Target, Immunity protein 50 from Micromonosporaceae: MSGWVDLLSESHGIRAIYGEDLPALTSVDLHEFALHRDGPRATLRFDLPQFPKSPPKKWADQGFNVVQVQLTLVDVLHLAIVGWTTRAVLDINVERMGEVLSLRANNGPVDINIDARWLVLSHLSAYCRASAE

Starting nanobody (VHH), numbered sequentially along the chain: QVQLVESGGGLVQPGGSLRLSCAASRSLLGVVYTGWYRQAPGKERESVASHLTNKEPYYADSVKGRFTISRDNAKNTVYLQMNSLKPEDTAVYYCTTLDARTNEESWGQGTQVTVSS

Co-folded model of the target and the binder:
């Protein structure tokens, strides 16, 4: 569900874009997973499954059809990664468990598990992707 | 890059208090995460207190009720108030920030706190 937005320090930008129709993190297209030892921090960069129904005019004027976000987990306590692939379409679940957030990003062959203190939406942008397959 | 300078450390007796300051070289507007870490000799760096904007602060179990993290945006300074200090609190204390717009993490050089009779 869209509970991940409630875990952010600041959600105004994504709420302004999506209104009441906040995106779930099901079948997101994960492009990058980055680890920083200092912090420690982990960043996931991925495409959201839906484009907003009433997008910002600048996005519509440029023909953008995909929203991309970076989520950063701050103060990482535990990390496990099983599998990796060049096409990582994953379901992402984030839950608060006391003072710890637990993130799991998975499909059958890929399973990413991160425990951390905080979740930050560190980047939000849009671009144009061809829809043909 | 934001520069962070810690101050306020020193030698203090058990049960005493210190207030650590972390002065930032630029405005803390846009900084969503502030934290204090410590490292005792021969040990790993550990989180002591941290704060994400609009959330309740986190404190390590060993310091809950004794330490308080705060910030003063007008002075571009982050604080750690340390009360009821114990010898186990002896460490170099570091402050850190994360700016959400740049995804830039900054760390200070540290200030020594020594709790000894």
């Amino acid at each position: 569900m869209s509970g991940w937005v409630d875990l952010l320090s600041e959600s105004h930008g994504i709420r302004a874009i999506y209104g009441e129709d906040l995106p779930a993190l099901t079948s997101v297209d994960l492009h990058e997973f980055a680890l920083h030892r200092d912090g420690p921090r982990a960043t996931l960069r991925f495409d959201l499954p839906q484009f907003p129904k009433s997008p910002p005019k600048k996005w519509a004027d440029q023909g953008f059809n995909v929203v991309q976000v970076q989520l950063t987990l701050v103060d990482v306590l535990h990390l496990a990664i099983v599998g990796w692939t060049t096409r990582a379409v994953l379901d992402i679940n984030v839950e608060r468990m006391g003072e710890v957030l637990s993130l799991r990003a998975n499909n059958g062959p890929v399973d990413i598990n991160i425990d951390a203190r905080w979740l930050v939406l560190s980047h939000l942008s849009a671009y144009c992707r061809a829809s043909a397959e | 890059q934001v520069q962070l300078v810690e101050s306020g450390g020193g030698l203090v007796q058990p049960g005493g208090s210190l207030r650590l300051s972390c002065a930032a070289s630029r405005s803390l507007l846009g900084v969503v995460y502030t934290g204090w870490y410590r490292q005792a000799p021969g040990k790993e760096r550990e989180s002591v207190a941290s704060h994400l904007t609009n959330k309740e602060p986190y404190y390590a179990d060993s310091v809950k009720g004794r330490f308080t993290i705060s910030r003063d945006n007008a002075k571009n300074t982050v604080y750690l108030q340390m009360n009821s200090l114990k010898p186990e609190d002896t460490a170099v204390y570091y402050c850190t920030t994360l700016d959400a717009r740049t995804n830039e993490e900054s760390w200070g050089q540290g200030t020594q706190v020594t709790v000894s009779s």

None of these binders was made or assayed; all structures and binding effects are computed predictions.

## Design 1: E56P/E105M

E56P/E105M ranks higher than the starting nanobody and becomes the parent sequence. In CDR3, Glu105 forms a salt bridge with target Arg41, whereas Met105 packs against target Asp38, Gly39 and Arg41. Binder Asn103 gains hydrogen bonds to target Arg41 and Thr43, while binder Tyr37 loses one to target Asp75. CDR2 position 56 only grazes target Trp118 either way. Removing a negative charge near Asp38 may help, but neither mutation is tried alone.

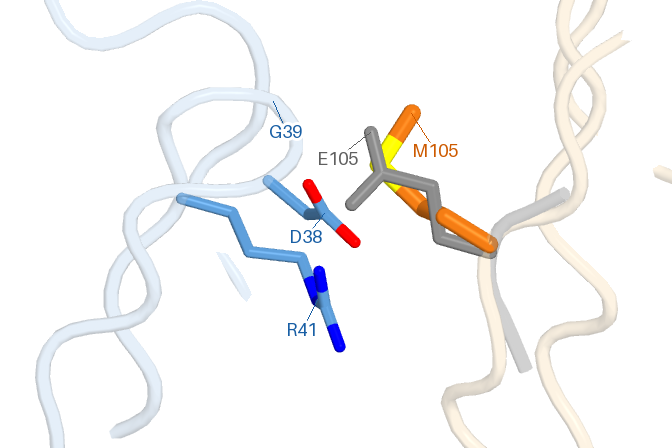
E105M beside target Asp38, Gly39 and Arg41, with the old side chain gray, the new one orange and target residues blue. In every panel, a dashed line is a polar contact in that particular model; a bond that most other predictions lack is treated as absent in the text.

## Design 2: Y33Q/L98I

Y33Q/L98I ranks far lower than the parent sequence and is dropped. In the parent, CDR1 Tyr33 rests against target Val74 and Trp118, while CDR3 Leu98 makes only marginal contact. The mutant cannot be placed reliably on the target, so its contacts are unknown. Losing the aromatic ring is a plausible cause, though Ile98 may contribute.

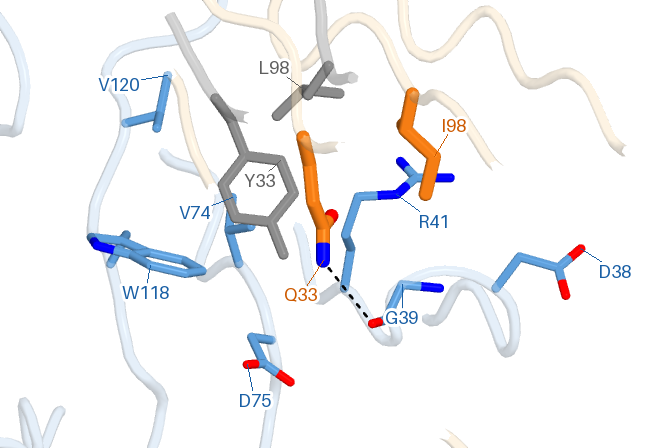
Y33Q/L98I with target residues including Arg41, Val74, Trp118 and Val120.

## Design 3: N54G

N54G leaves predicted binding about the same and is not kept. CDR2 Asn54 hydrogen-bonds to the backbone of target Ser9, and glycine makes no lasting contact, suggesting that this bond contributes little.

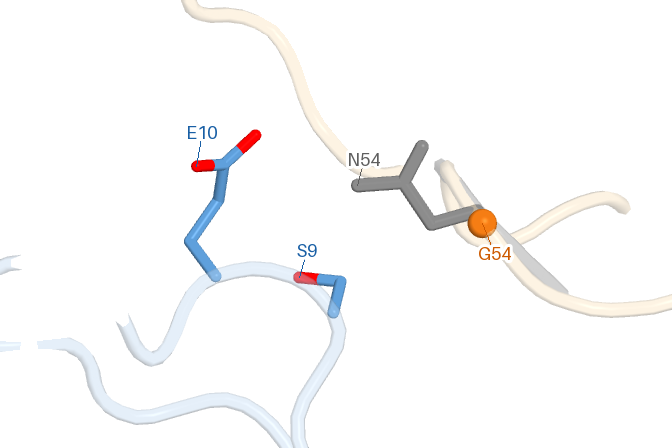
N54G near target Ser9 and Glu10.

## Design 4: S50N/N103A

S50N/N103A is computed to be unfavorable, so the parent sequence stands. In CDR2, Asn50 keeps serine's hydrogen bond to target Trp118 and adds one to Asp75. In CDR3, Ala103 retains the backbone bond to target Arg41 but loses asparagine's side-chain bonds to Arg41 and Thr43. That loss may outweigh the gain, although the two effects cannot be separated.

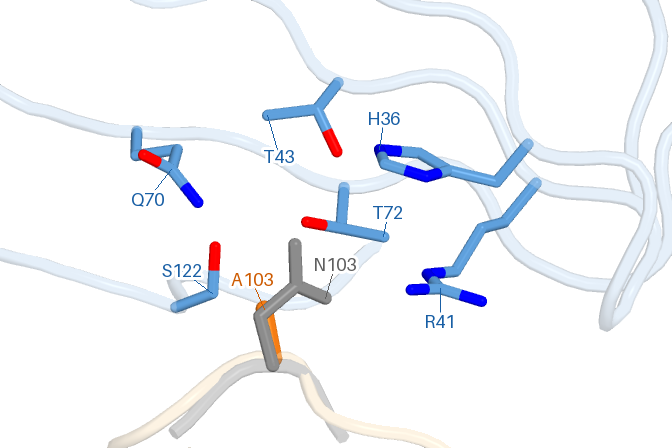
N103A among target residues including Arg41, Thr43 and Thr72.

## Design 5: N103Y

With N103Y, predicted binding is weaker, and Asn103 stays. Tyrosine trades the hydrogen bonds to target Arg41 and Thr43 for packing against Val120 and Ser122 and a bond to the Leu121 backbone. Binder Val32 and Asn54 also lose their contacts with target Val120 and Ser9, respectively. A small polar residue facing Arg41 seems to suit this position better than a bulky ring.

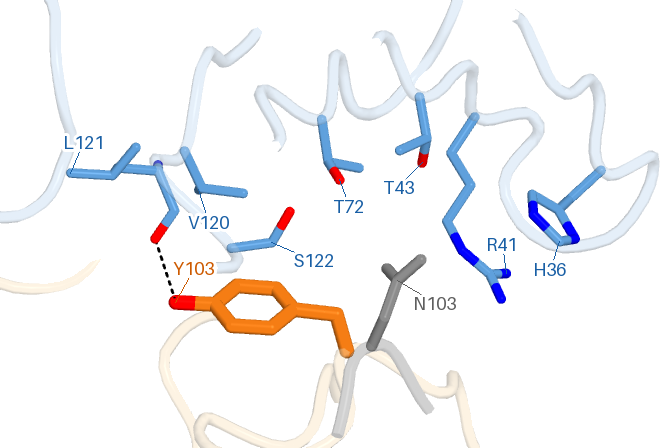
N103Y with target residues including Arg41, Thr43, Val120, Leu121 and Ser122.

## Design 6: Y58Q

Y58Q ranks lower and is set aside. CDR2 Tyr58 lies against target Arg117 and Trp118 and hydrogen-bonds to the arginine. Glutamine keeps that bond and contacts target Glu99 and Trp118, but no longer packs against Arg117. The ring's flat face probably supplies something a hydrogen bond cannot replace.

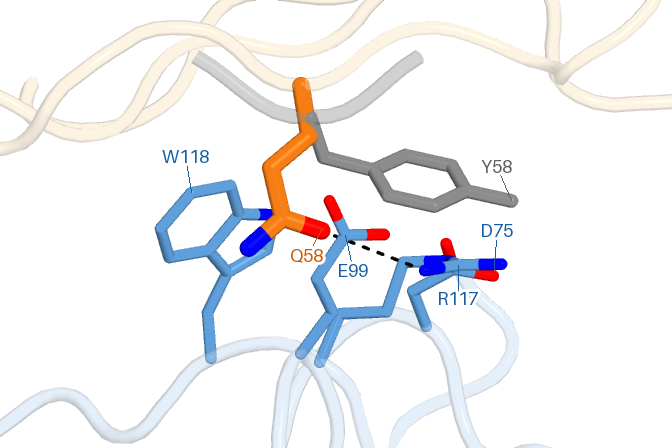
Y58Q beside target Asp75, Glu99, Arg117 and Trp118.

## Design 7: L98Y

With L98Y, predicted binding is stronger, and the mutation joins the parent sequence. CDR3 Leu98 scarcely reaches target Arg41, Val74 and Val120, whereas tyrosine packs against these strand residues and Thr72. Binder Tyr37 regains its hydrogen bond to target Asp75, and binder Ala100 settles against target Ser122. The ring appears to fill space that leucine leaves open.

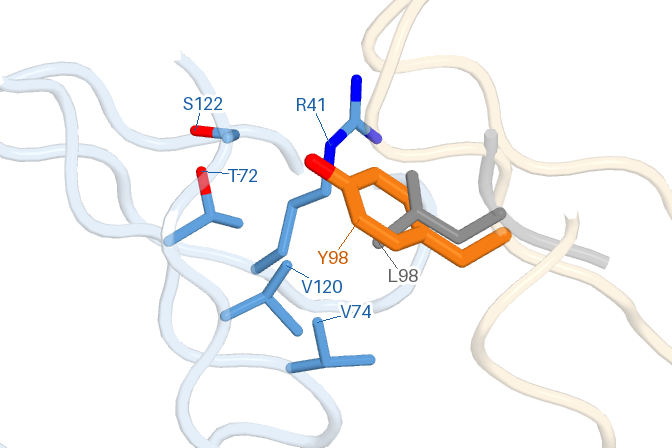
L98Y with target Arg41, Thr72, Val74, Val120 and Ser122.

## Design 8: N103D

N103D is computed to be favorable and is carried forward. Aspartate preserves the backbone hydrogen bond to target Arg41 and replaces the side-chain bond with a salt bridge. Binder Tyr33 and Ser50 gain hydrogen bonds to target Asp75, which Tyr33 also packs against. Aspartate is close to asparagine in size, so it likely adds a complementary charge without disturbing the fit.

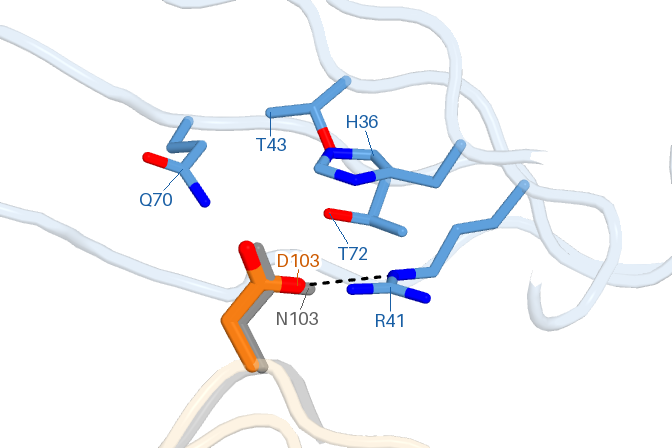
N103D near target His36, Arg41, Thr43, Gln70 and Thr72.

## Design 9: Y59F/Y98W

Y59F/Y98W ranks far lower and is discarded. Trp98 covers the same target residues as Tyr98 but lacks its hydrogen bond to target Thr72. Binder Tyr33 and Met105 lose packing against target Asp75 and Arg41, respectively, while binder Leu52 gains contact with target Val120. CDR2 position 59 only brushes target Glu99 with either ring. The larger Trp98 may unsettle the interface, but Y59F cannot be excluded.

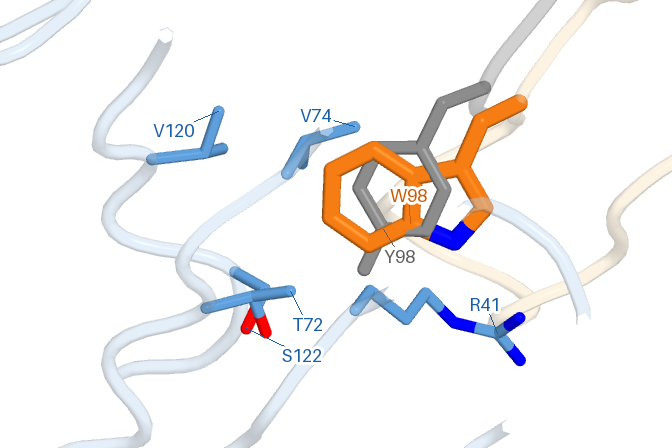
Y98W beside target Arg41, Thr72, Val74, Val120 and Ser122.

## Design 10: Y98M

Y98M makes predicted binding much weaker, so Tyr98 stays. Methionine still meets target Val74 and Val120 but gives up Arg41 and Thr72. Binder Asp103 picks up target Thr72 and Ser122 as binder Ala100 leaves Ser122, and binder Asn54 bonds to target Glu10. These gains apparently cannot replace tyrosine's broad ring and hydroxyl.

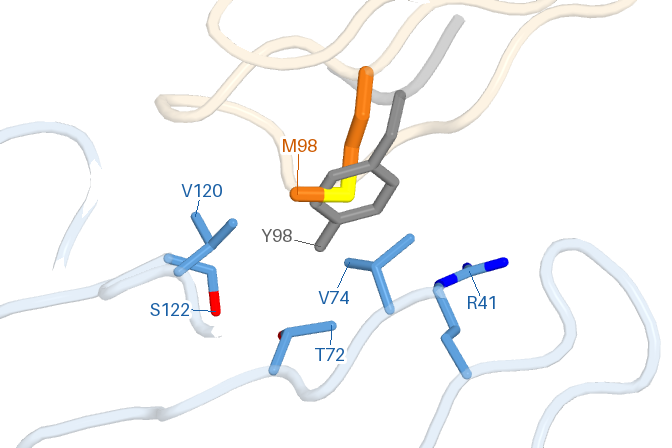
Y98M with target Arg41, Thr72, Val74, Val120 and Ser122.

## Design 11: T53D

T53D is computed to be unfavorable and is not adopted. CDR2 position 53 only skims target Ser9 before and after. Elsewhere, binder Tyr33 and Ser50 lose their contacts with target Asp75, which suggests an indirect cost that the local contacts do not explain.

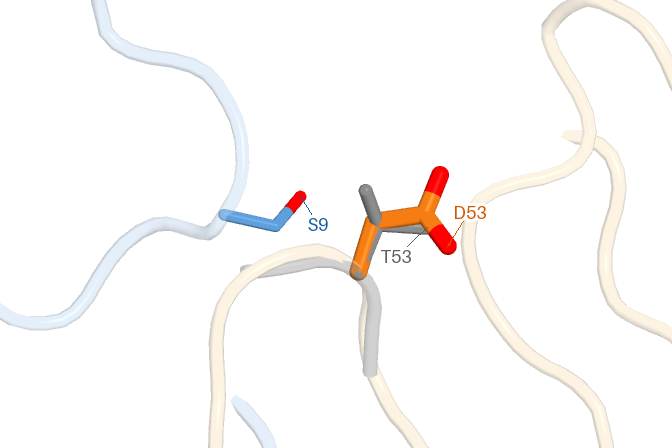
T53D next to target Ser9.

## Design 12: Y58Q

Y58Q, now in a parent sequence carrying Tyr98 and Asp103, ranks far lower and is again rejected. Glutamine keeps the hydrogen bond to target Arg117 and adds one to the Glu99 backbone, but again loses the Arg117 packing. Binder Asp103 loses its backbone bond to target Arg41, which may deepen the penalty, even though binder Asp61 no longer sits near the like-charged target Glu99.

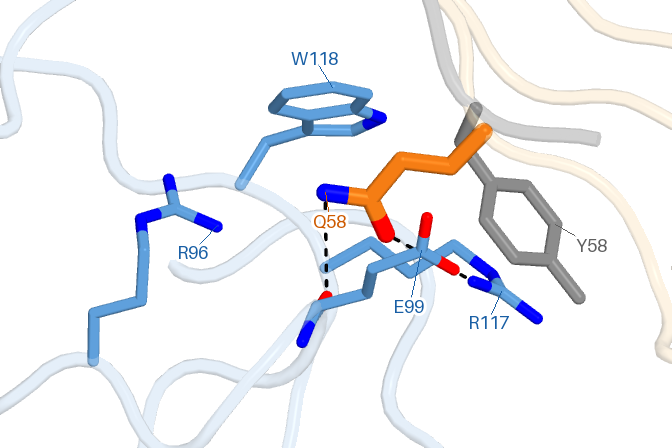
Y58Q near target Arg96, Glu99, Arg117 and Trp118.

## Design 13: T53Q

T53Q ranks about level with the parent sequence, which is retained. Glutamine adds a glancing contact with target Glu10 to the one with Ser9, apparently too light to matter.

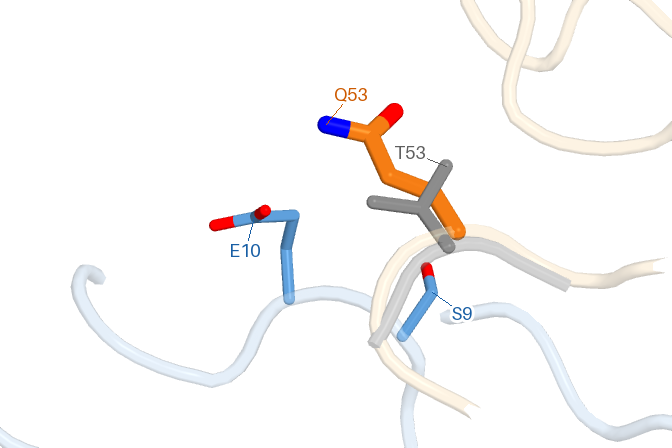
T53Q beside target Ser9 and Glu10.

## Design 14: V31I/A100H

V31I/A100H is computed to be roughly neutral, and neither mutation is kept. CDR1 position 31 has no persistent target contact in either form. In CDR3, His100 extends alanine's packing from target Ser122 to Val120 as well, with no evident benefit for the pair.

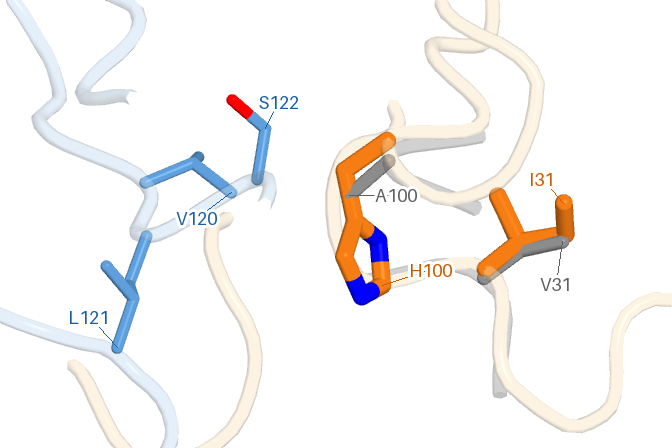
V31I/A100H with target Val120, Leu121 and Ser122.

## Design 15: K55V

With K55V, predicted binding is far weaker, and the parent sequence stands. CDR2 Lys55 hydrogen-bonds to the backbone of target Asp6 in a helix and packs against Leu7 and Trp118. Valine keeps only Trp118. Binder Ser50 gains packing against that tryptophan, but both Ser50 and binder Tyr33 lose target Asp75. Reaching the helix probably takes lysine's length and terminal amine.

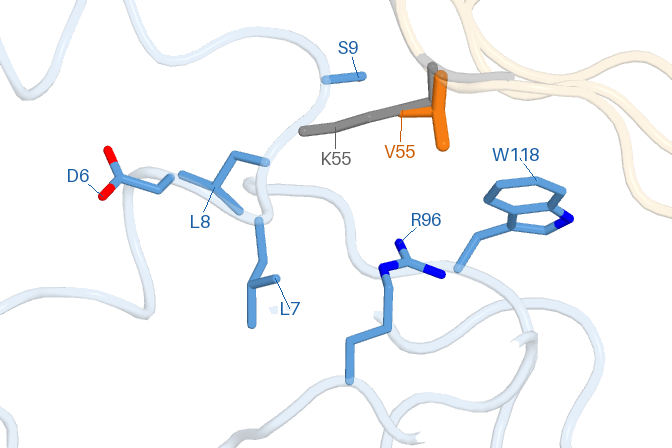
K55V among target residues including Asp6, Leu7 and Trp118.

## Design 16: T53V

T53V leaves the ranking essentially unchanged and is not carried forward. Valine grazes target Ser9, as threonine does, and also Glu10. The two side chains are similar in shape, so the hydroxyl seems dispensable.

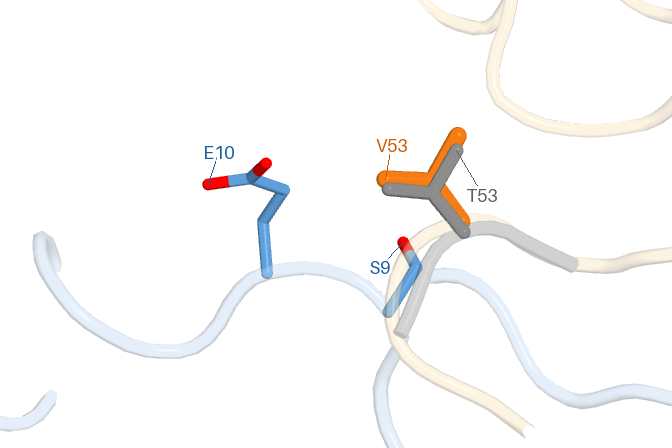
T53V near target Ser9 and Glu10.

## Design 17: T53N

T53N ranks lower, and Thr53 remains. The faint contact with target Ser9 persists, but binder Tyr33 and Ser50 lose target Asp75, just as with T53D. Because asparagine is neutral and glutamine and valine are tolerated, the shape shared by aspartate and asparagine is a likelier cause than charge, perhaps acting through loop conformation.

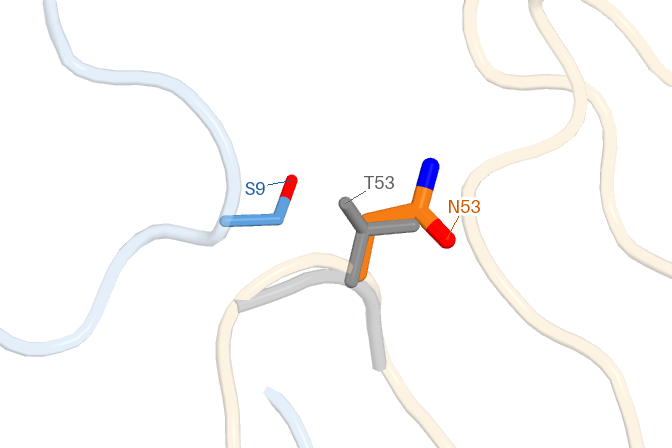
T53N beside target Ser9.

## Final sequence

The best overall is design 8, carrying E56P/L98Y/N103D/E105M. It ranks far higher than the starting nanobody, and its interface is predicted with moderate confidence.

Sequence: QVQLVESGGGLVQPGGSLRLSCAASRSLLGVVYTGWYRQAPGKERESVASHLTNKPPYYADSVKGRFTISRDNAKNTVYLQMNSLKPEDTAVYYCTTYDARTDEMSWGQGTQVTVSS

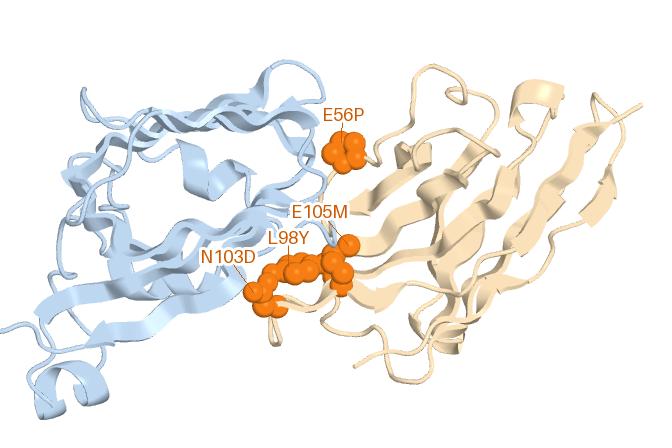
The final complex, with the target pale blue, the binder pale orange and side chains that differ from the start as orange spheres.

## What the target wants from a binder

In CDR3, the predictions favor surrounding target Arg41. Tyrosine at 98 spans target Arg41, Val74 and Val120 and bonds to Thr72, while a short acidic side chain at 103 pairs with the arginine. Methionine at 105 packs alongside, though it is favored only as a pair with Pro56.

In CDR2, they favor an aromatic ring at 58 against target Arg117 and Trp118, and a long hydrogen-bond donor at 55 reaching the target Asp6 backbone. The best model also has binder Tyr33, Tyr37 and Ser50 bonded to target Asp75.

The mutations tried at binder positions 31, 54 and 100 offer little. The predictions argue against methionine at 98, tyrosine at 103, glutamine at 58, valine at 55, and aspartate or asparagine at 53. Glutamine at 33 and isoleucine or tryptophan at 98 are also suspect, although each appears only in a double mutant.